The target is the RanBP2-type domain-containing protein from Fusarium.

Target sequence: MRLTTTLDPNHKYWDCQKPIGGGENCNTANDVNEKKCRLCGYKIDGTMRIMAVDENKKIIGELHSVDSQTGEITWEYGDF

Starting minibinder sequence: QLLAYFANMNVTDPIERRAFERVRRAFLENGSIDALRRRIKEVERELARRSGNAEKYEQFVYRLKLLYFSIRRELRRLRQQQ

Folding the sequences together gives this model.
Amino acid sequence: MRLTTTLDPNHKYWDCQKPIGGGENCNTANDVNEKKCRLCGYKIDGTMRIMAVDENKKIIGELHSVDSQTGEITWEYGDF
Amino acid sequence: QLLAYFANMNVTDPIERRAFERVRRAFLENGSIDALRRRIKEVERELARRSGNAEKYEQFVYRLKLLYFSIRRELRRLRQQQ
Repeated sequence: MRLTTTLDPNHKYWDCQKPIGGGENCNTANDVNEKKCRLCGYKIDGTMRIMAVDENKKIIGELHSVDSQTGEITWEYGDF
Repeated sequence: QLLAYFANMNVTDPIERRAFERVRRAFLENGSIDALRRRIKEVERELARRSGNAEKYEQFVYRLKLLYFSIRRELRRLRQQQ
């Protein structure tokens, strides 16, 4: 497991996990460079679990934290 | 508390439900996040071999992996609060 602010070369998307009702989560894959979910509008702010995924939608990590002053995202990478 | 994560994962397909119960039992009987991870990997391999269609169970396996990360995060949070 590795904590870093540097994007892993395989990290292509983040999966939004915002609850959307009925016990379901958004699960929308968003480009790693986007800070806001393209479907539900959730902005990455560290309040919700977000998965880091590769181009095949394989989970390679998760959001660890977001710096409250800079907005810098720290990812925790590690194979399942 | 952690049981809620399993209860909220509604699984209706009979094949997926049997696999889910195997994963749930592995965690509950061992109390081990590593046991949960290992069983999910076993289930992933078995379902891939079974279908010949890699996509058929892909979303279910993805949901099992999300379950693992949710439980891992909660266990880490509980350790830090004590």

All structures and binding outcomes here are computed rather than measured.

## Variant 1

The binder takes four mutations: R to M at position 37, L to K at 66, F to L at 69 and R to H at 73. Originally, R37 contacts target D79 and F80, L66 meets target M51, F69 covers target M51, I59, E62 and F80, and R73 grazes the surface.

On this prediction, binding would be about the same, so the starting design remains the current lead. K66 hydrogen-bonds to target Q17 and N27, and H73 to target R49, perhaps offsetting the bond lost at position 37.

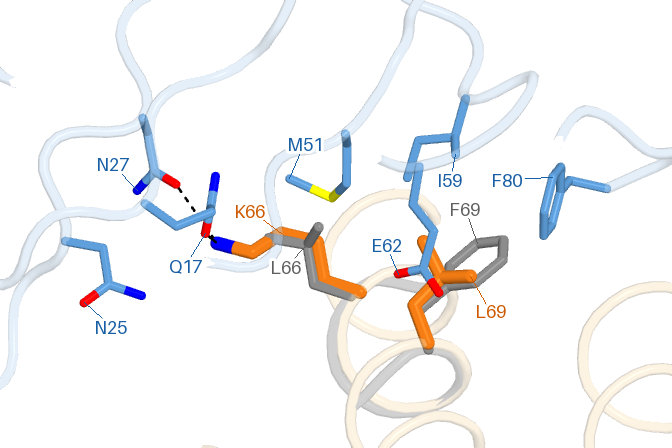
F to L at position 69 and L to K at 66 near target Q17, M51 and I59, with old side chains gray, new ones orange and target residues blue. In every panel, a dashed line is a polar contact in that particular model; a bond that most other predictions lack is treated as absent in the text.

## Variant 2

D to R at position 34, off the interface, accompanies F to Y at 69, on the target's hydrophobic patch.

Once they are introduced, the predicted interaction strengthens, and this becomes the current lead. Y69 still covers target M51, I59 and F80, while binder R73 gains a salt bridge to target E62. Tyrosine is the likelier contributor, though it is not tested alone.

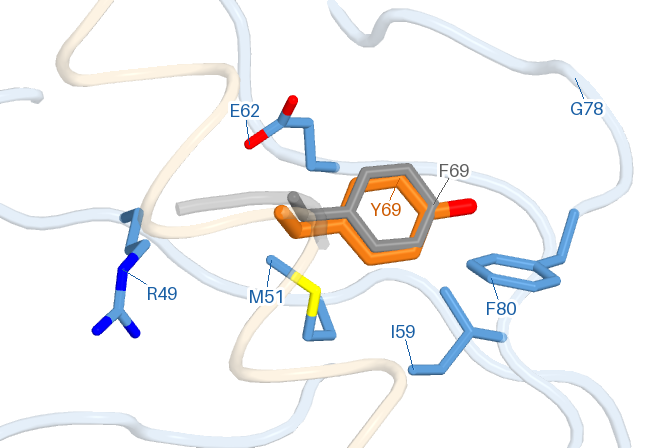
F to Y at position 69 among target M51, I59 and F80.

## Variant 3

The mutations are I to L at position 33, R to G at 37 and S to T at 70. I33 has no lasting contact, R37 holds target F80, and S70 hydrogen-bonds to target R49.

For predicted binding, the set is highly beneficial and is carried forward. T70 keeps the bond, G37 only brushes target F80, and binder Y62 and K65 gain contacts with target D15, Q17 and I59. Removing a bulky arginine may let the binder settle better.

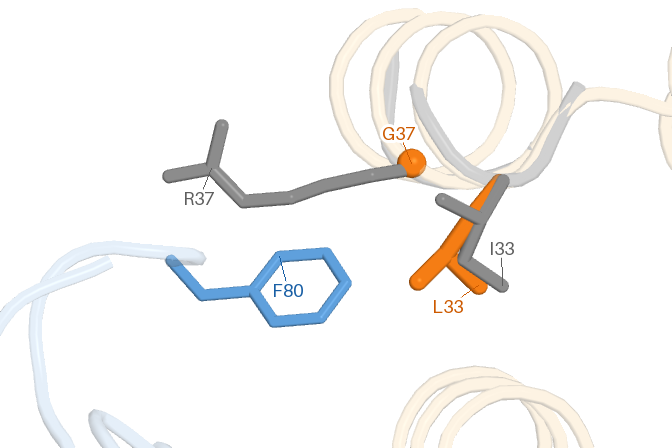
R to G at position 37 and I to L at 33 near target F80, with the old binder overlaid on the new pose.

## Variant 4

A to V at position 26, outside the interface, joins K to Q at 65, where lysine rests against target I59 and F80.

This variant is predicted to bind far more loosely. Q65 adds a hydrogen bond to the target's I59 backbone, but binder Y68 and R72 release target D79, which may outweigh it.

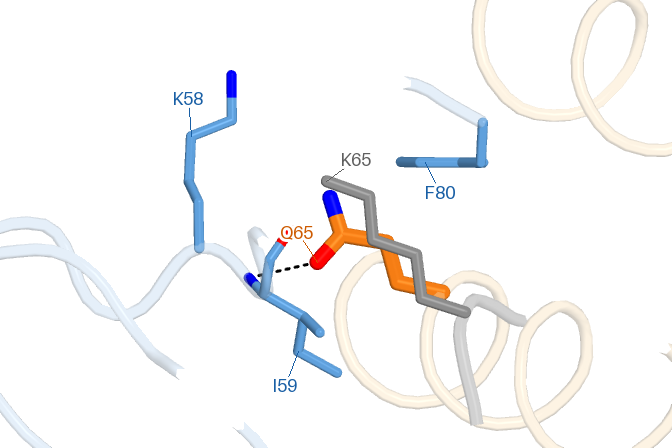
K to Q at position 65 beside target K58, I59 and F80.

## Variant 5

K to Q at position 65, against target I59 and F80, now comes with Q to D at 59, a noncontacting site.

The modelled variant engages the target much less strongly than the current lead does. The same backbone bond forms, and bonds to target D79 again disappear, suggesting that glutamine fits poorly in these surroundings.

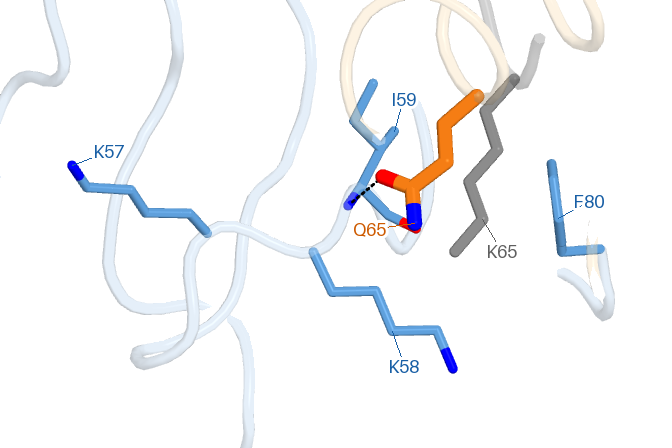
K to Q at position 65 beside target K57, K58, I59 and F80.

## Variant 6

L to F at position 66 is paired with R to Y at 73. L66 touches target M51 and I59, while R73 lies against target R49 and pairs with target E62.

The result is a far weaker predicted hit than the current lead. F66 trades target I59 for Q17, and Y73 touches only target R49. Losing both hydrophobic contact and a salt bridge is a plausible cause.

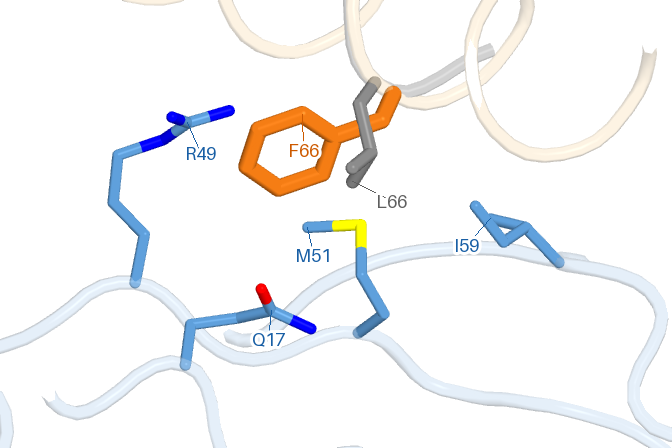
L to F at position 66 among target Q17, M51 and I59.

## Variant 7

This variant combines K to R at position 41, E to H at 44, L to F at 66 and R to E at 72. On the target, K41 touches F80, E44 pairs with K58, L66 meets M51 and I59, and R72 bridges E62, E76 and D79.

On this prediction, binding would be far weaker. No reliable binding arrangement emerges; a glutamate facing three target carboxylates would probably be repelled.

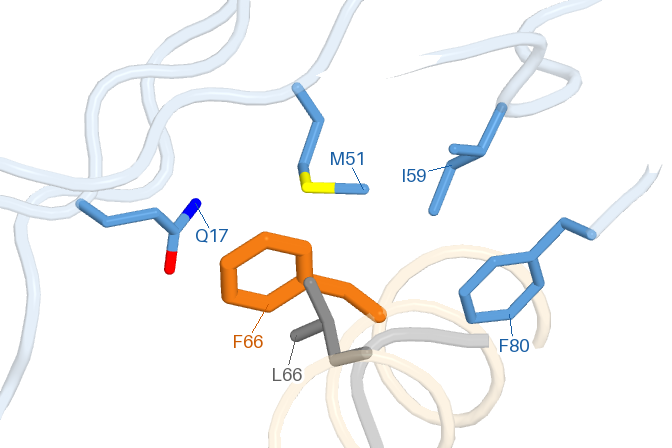
L to F at position 66 near target Q17, M51, I59 and F80.

## Variant 8

Three acids enter: Y to E at position 69, T to D at 70 and R to D at 73. All three old residues contact target R49, and Y69 also covers the hydrophobic patch.

With these in place, the predicted interaction weakens sharply, leaving the binder's placement uncertain. Replacing an aromatic ring with negative charge beside target E62 is likely costly.

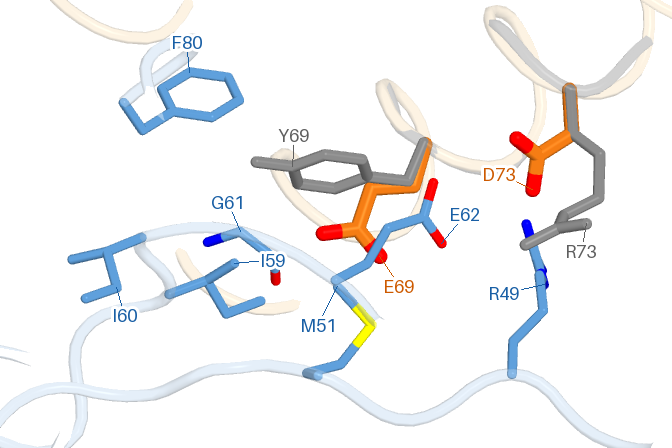
Y to E at position 69 and R to D at 73, overlaid on the earlier pose near target R49 and E62.

## Variant 9

The mutations are K to I at position 65, Y to I at 69 and R to S at 76. K65 and Y69 share target I59 and F80, and R76 pairs with target E76.

For predicted binding, they are highly detrimental, and no dependable complex forms. Isoleucine probably cannot cover the ring's footprint, and serine cannot supply a salt bridge.

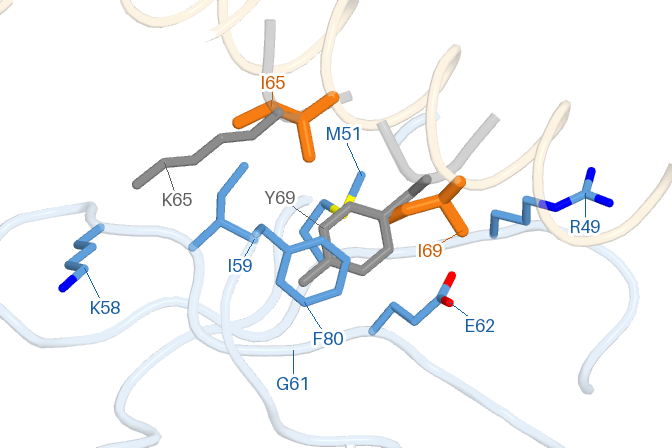
Y to I at position 69 and K to I at 65 near target M51, I59 and F80.

## Variant 10

N to E at position 53, in a noncontacting loop, joins two reversions, Y to F at 69 and T to S at 70. T70 and the backbone of Y69 both hydrogen-bond to target R49.

The variant is expected to bind far more loosely. F69 keeps the packing and S70 its bond, but the backbone bond disappears. So small a change does not fully explain the drop.

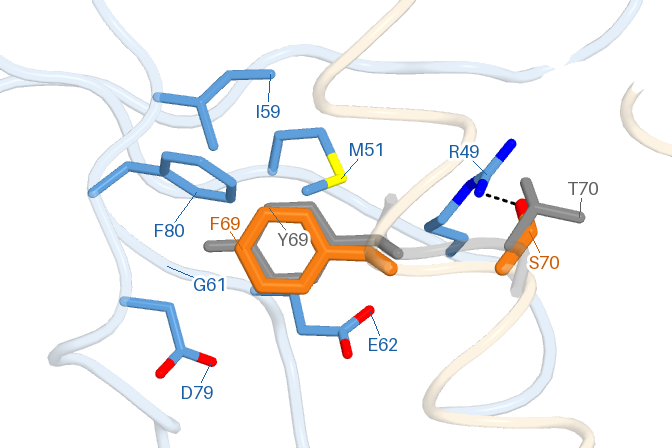
Y to F at position 69 and T to S at 70 near target R49, M51 and I59.

## Variant 11

E to Q at position 44, Y to I at 62, Y to F at 69 and R to P at 72 arrive together. Their old target partners include, respectively, K58, the D15 and Q17 pair, the hydrophobic patch and the acidic cluster around E76.

The modelled variant engages the target far less strongly, with no trustworthy placement. Proline probably disrupts the binding helix, compounding the removal of charged and hydrogen-bonding groups.

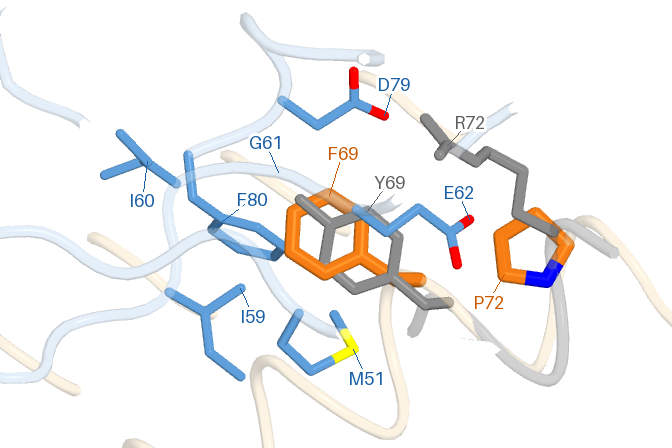
Y to F at position 69 and R to P at 72, overlaid on the earlier pose near target E62, D79 and F80.

## Variant 12

Y to H at positions 68 and 69 accompanies T to Y at 70 and R to W at 73. Y68 contacts target D79 and F80, and the other three all reach target R49.

This is a much weaker predicted hit than the current lead, and its contacts cannot be assigned. Large rings may crowd target R49, while histidine offers less hydrophobic surface.

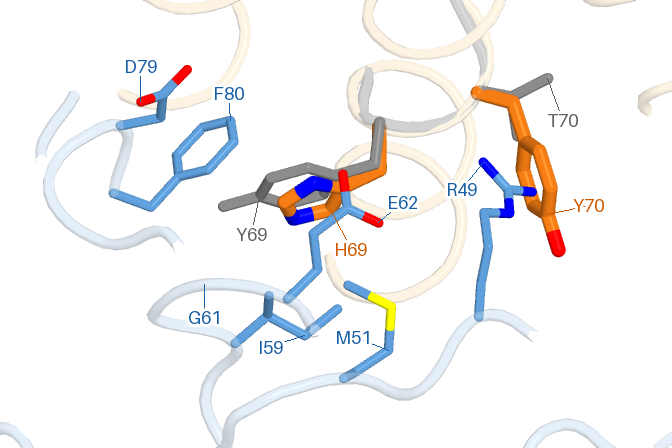
Y to H at position 69 and T to Y at 70, overlaid on the earlier pose near target R49 and M51.

## Variant 13

The mutations are K to R at position 65, Y to A at 68 and Y to W at 69. All three old residues touch target F80.

On this prediction, binding would be little different, so the current lead stays. W69 spreads to further target residues, including M1, I60 and G78, R65 approaches the like-charged target K58, and A68 keeps target F80 but loses D79. Gains and losses may cancel.

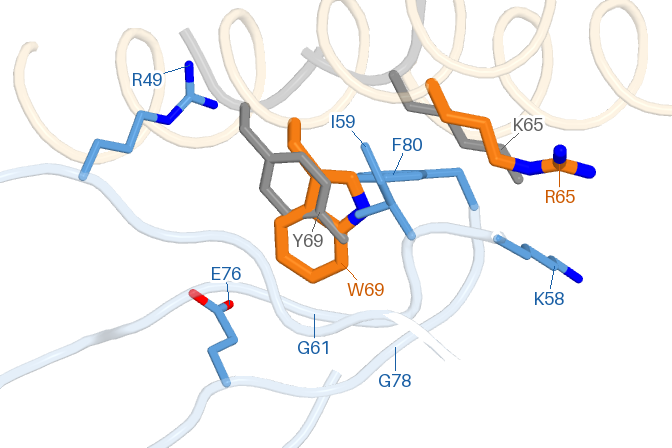
Y to W at position 69 and K to R at 65 near target K58, I59 and F80.

## Variant 14

K to R at position 41, T to R at 70, R to N at 72 and R to K at 76 redistribute positive charge. Beforehand, K41 touches target F80, T70 bonds to target R49, and both arginines pair with target E76.

Once the mutations are introduced, the computed interaction weakens greatly. The binder shifts, with R70 reaching target E62 and K76 target D79. These contacts apparently cannot replace the lost salt bridges and packing.

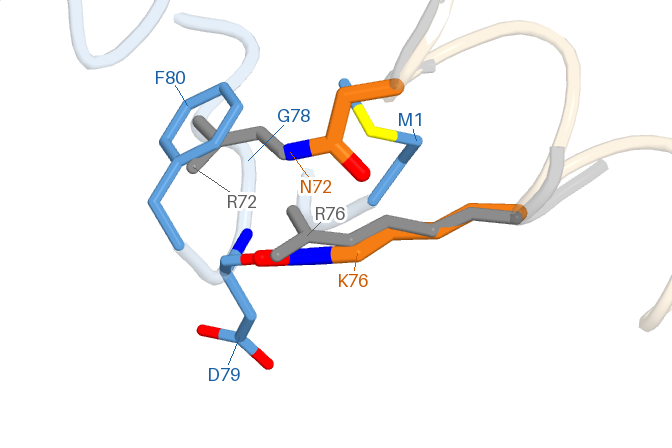
R to N at position 72 and R to K at 76 near target D79 and F80, with the old binder overlaid on the new pose.

## Variant 15

E to A at position 58, which skims target N56 and K57, joins Y to W at 69, on the hydrophobic patch.

For predicted binding, the pair is strongly detrimental. W69 reaches target M1 and E76 but leaves F80, and binder K65 and L66 lose target I59. The larger ring may need accommodating neighbors, as in variant 13.

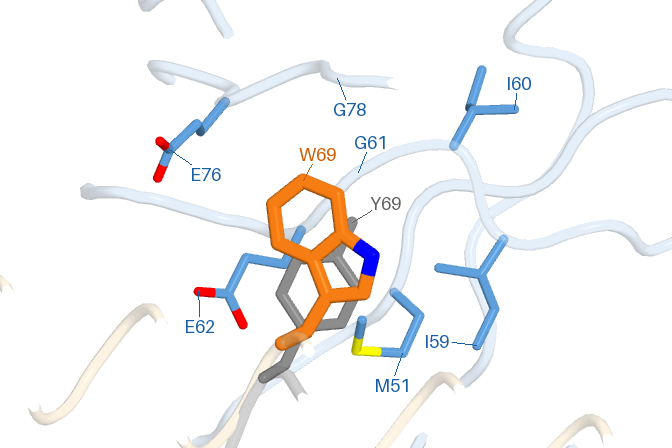
Y to W at position 69 among target M51, I59 and E76.

## Variant 16

This variant carries V to A at position 11, G to R at 37, K to D at 65 and Y to W at 69. V11 makes no stable contact, G37 grazes target F80, and K65 and Y69 lie against target I59 and F80.

It is predicted to bind much more loosely. D65 scarcely reaches the target, W69 misses target F80, and binder R72 loses its bridge to target E62. Aspartate is probably too short to reproduce lysine's packing.

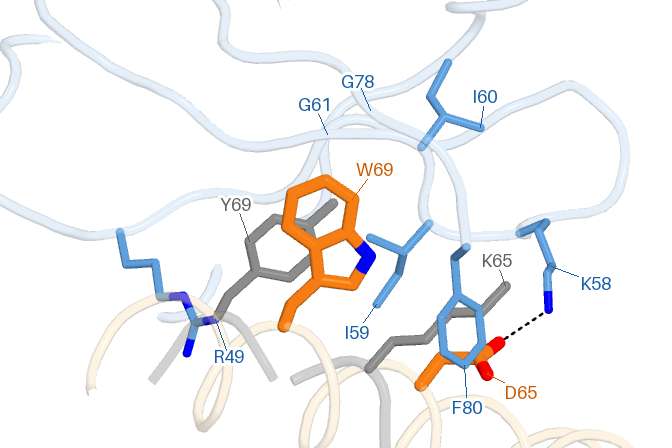
Y to W at position 69 and K to D at 65 near target K58, I59 and F80.

## Variant 17

The mutations are I to L at position 40, E to D at 58 and Y to L at 62. I40 touches target F80, E58 is peripheral, and Y62 hydrogen-bonds to target D15 and Q17.

The modelled variant engages the target far less strongly and finds no convincing orientation. Leucine's side chain cannot make tyrosine's hydrogen bonds, a likely contributor.

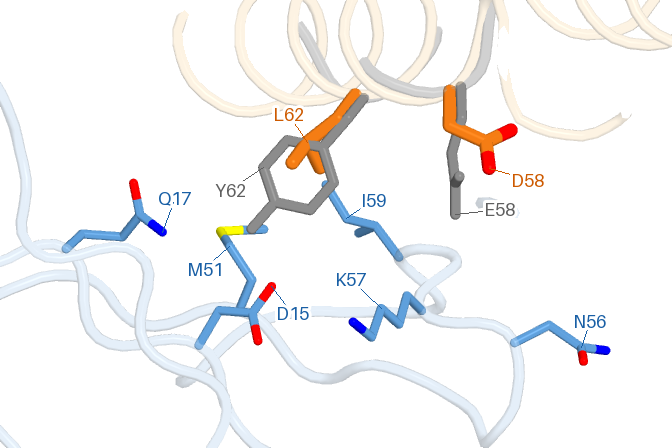
Y to L at position 62 and E to D at 58, overlaid on the earlier pose near target D15, Q17 and K57.

## Variant 18

V to P at position 11, in a noncontacting loop, accompanies K to D at 65 and Y to A at 68. Between them, K65 and Y68 cover target I59, D79 and F80.

This binder is a far weaker predicted hit, with no well-defined interface. Shortening both side chains may remove too much packing, and proline could alter the loop.

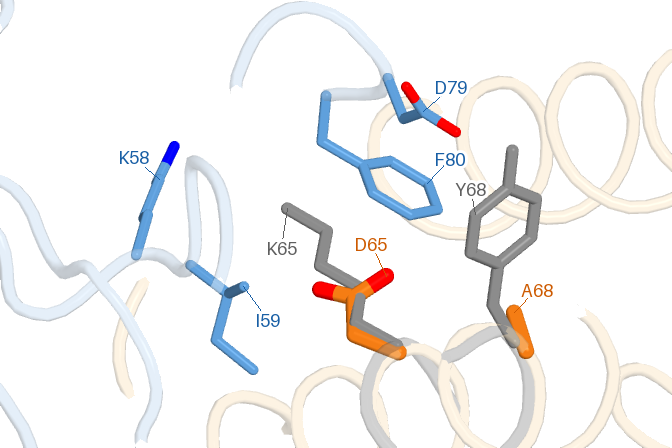
K to D at position 65 and Y to A at 68, overlaid on the earlier pose near target I59, D79 and F80.

## Variant 19

The mutations are N to R at position 10, E to D at 44, K to Q at 65 and Y to A at 68. N10 is off the interface, E44 pairs with target K58, and K65 and Y68 cover target I59, D79 and F80.

On this prediction, binding would be stronger, and the variant becomes the current lead. D44 keeps the salt bridge and nestles against target K58, while Q65 and Y69 hydrogen-bond to the target backbone at I59 and G61. Glutamine fares poorly in variants 4 and 5, so its value probably depends on its companions, perhaps the smaller A68 or D44.

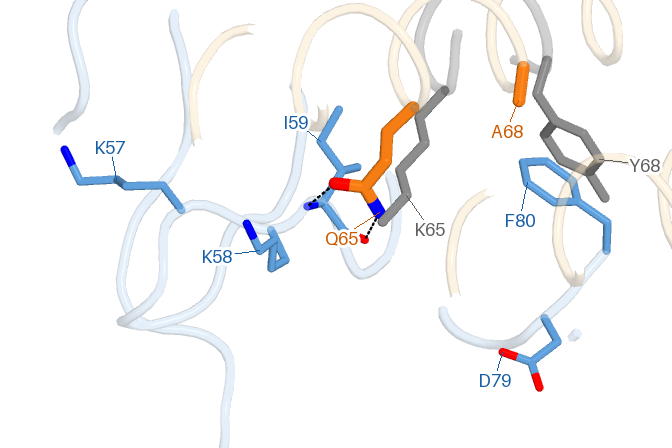
K to Q at position 65 and Y to A at 68 near target K58, I59 and F80.

## What the target wants

The best design overall is variant 19, which also inherits the mutations of variants 2 and 3.

Final sequence: QLLAYFANMRVTDPIERRAFERVRRAFLENGSLRALGRRIKEVDRELARRSGNAEKYEQFVYRLQLLAYTIRRELRRLRQQQ

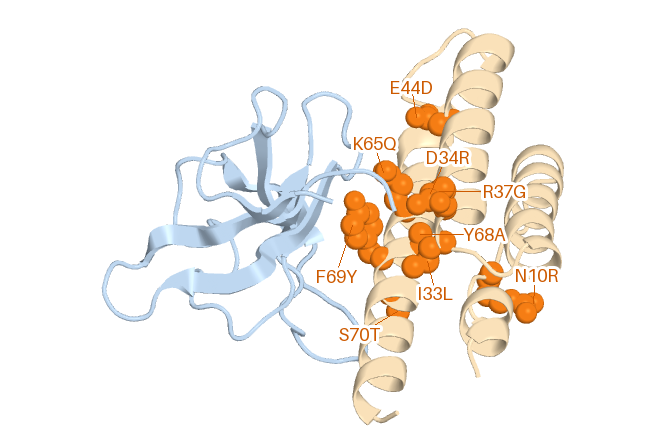
The final complex, with the target pale blue, the binder pale orange and side chains that differ from the start as orange spheres.

The predictions favor a helix laid across target M51, I59 and F80, with tyrosine at binder position 69 and leucine at 66. Polar contacts surround this core: binder Y62 bonds to target D15 and Q17, binder T70 to target R49, and an acid at position 44 pairs with target K58. Arginines at positions 72 and 76 complement target E62 and E76. Position 65 suits a side chain long enough to lie against target I59, either lysine alongside binder Y68 or glutamine alongside binder A68 and D44.

The predictions disfavor variants with acids at positions 65, 69, 70, 72 or 73, proline in the binding helix, bulky replacements at 70, phenylalanine at 66 or no tyrosine at 62. Tryptophan at 69 is tolerated only alongside binder R65 and A68. Since every variant combines mutations, these preferences are inferences that hold in context.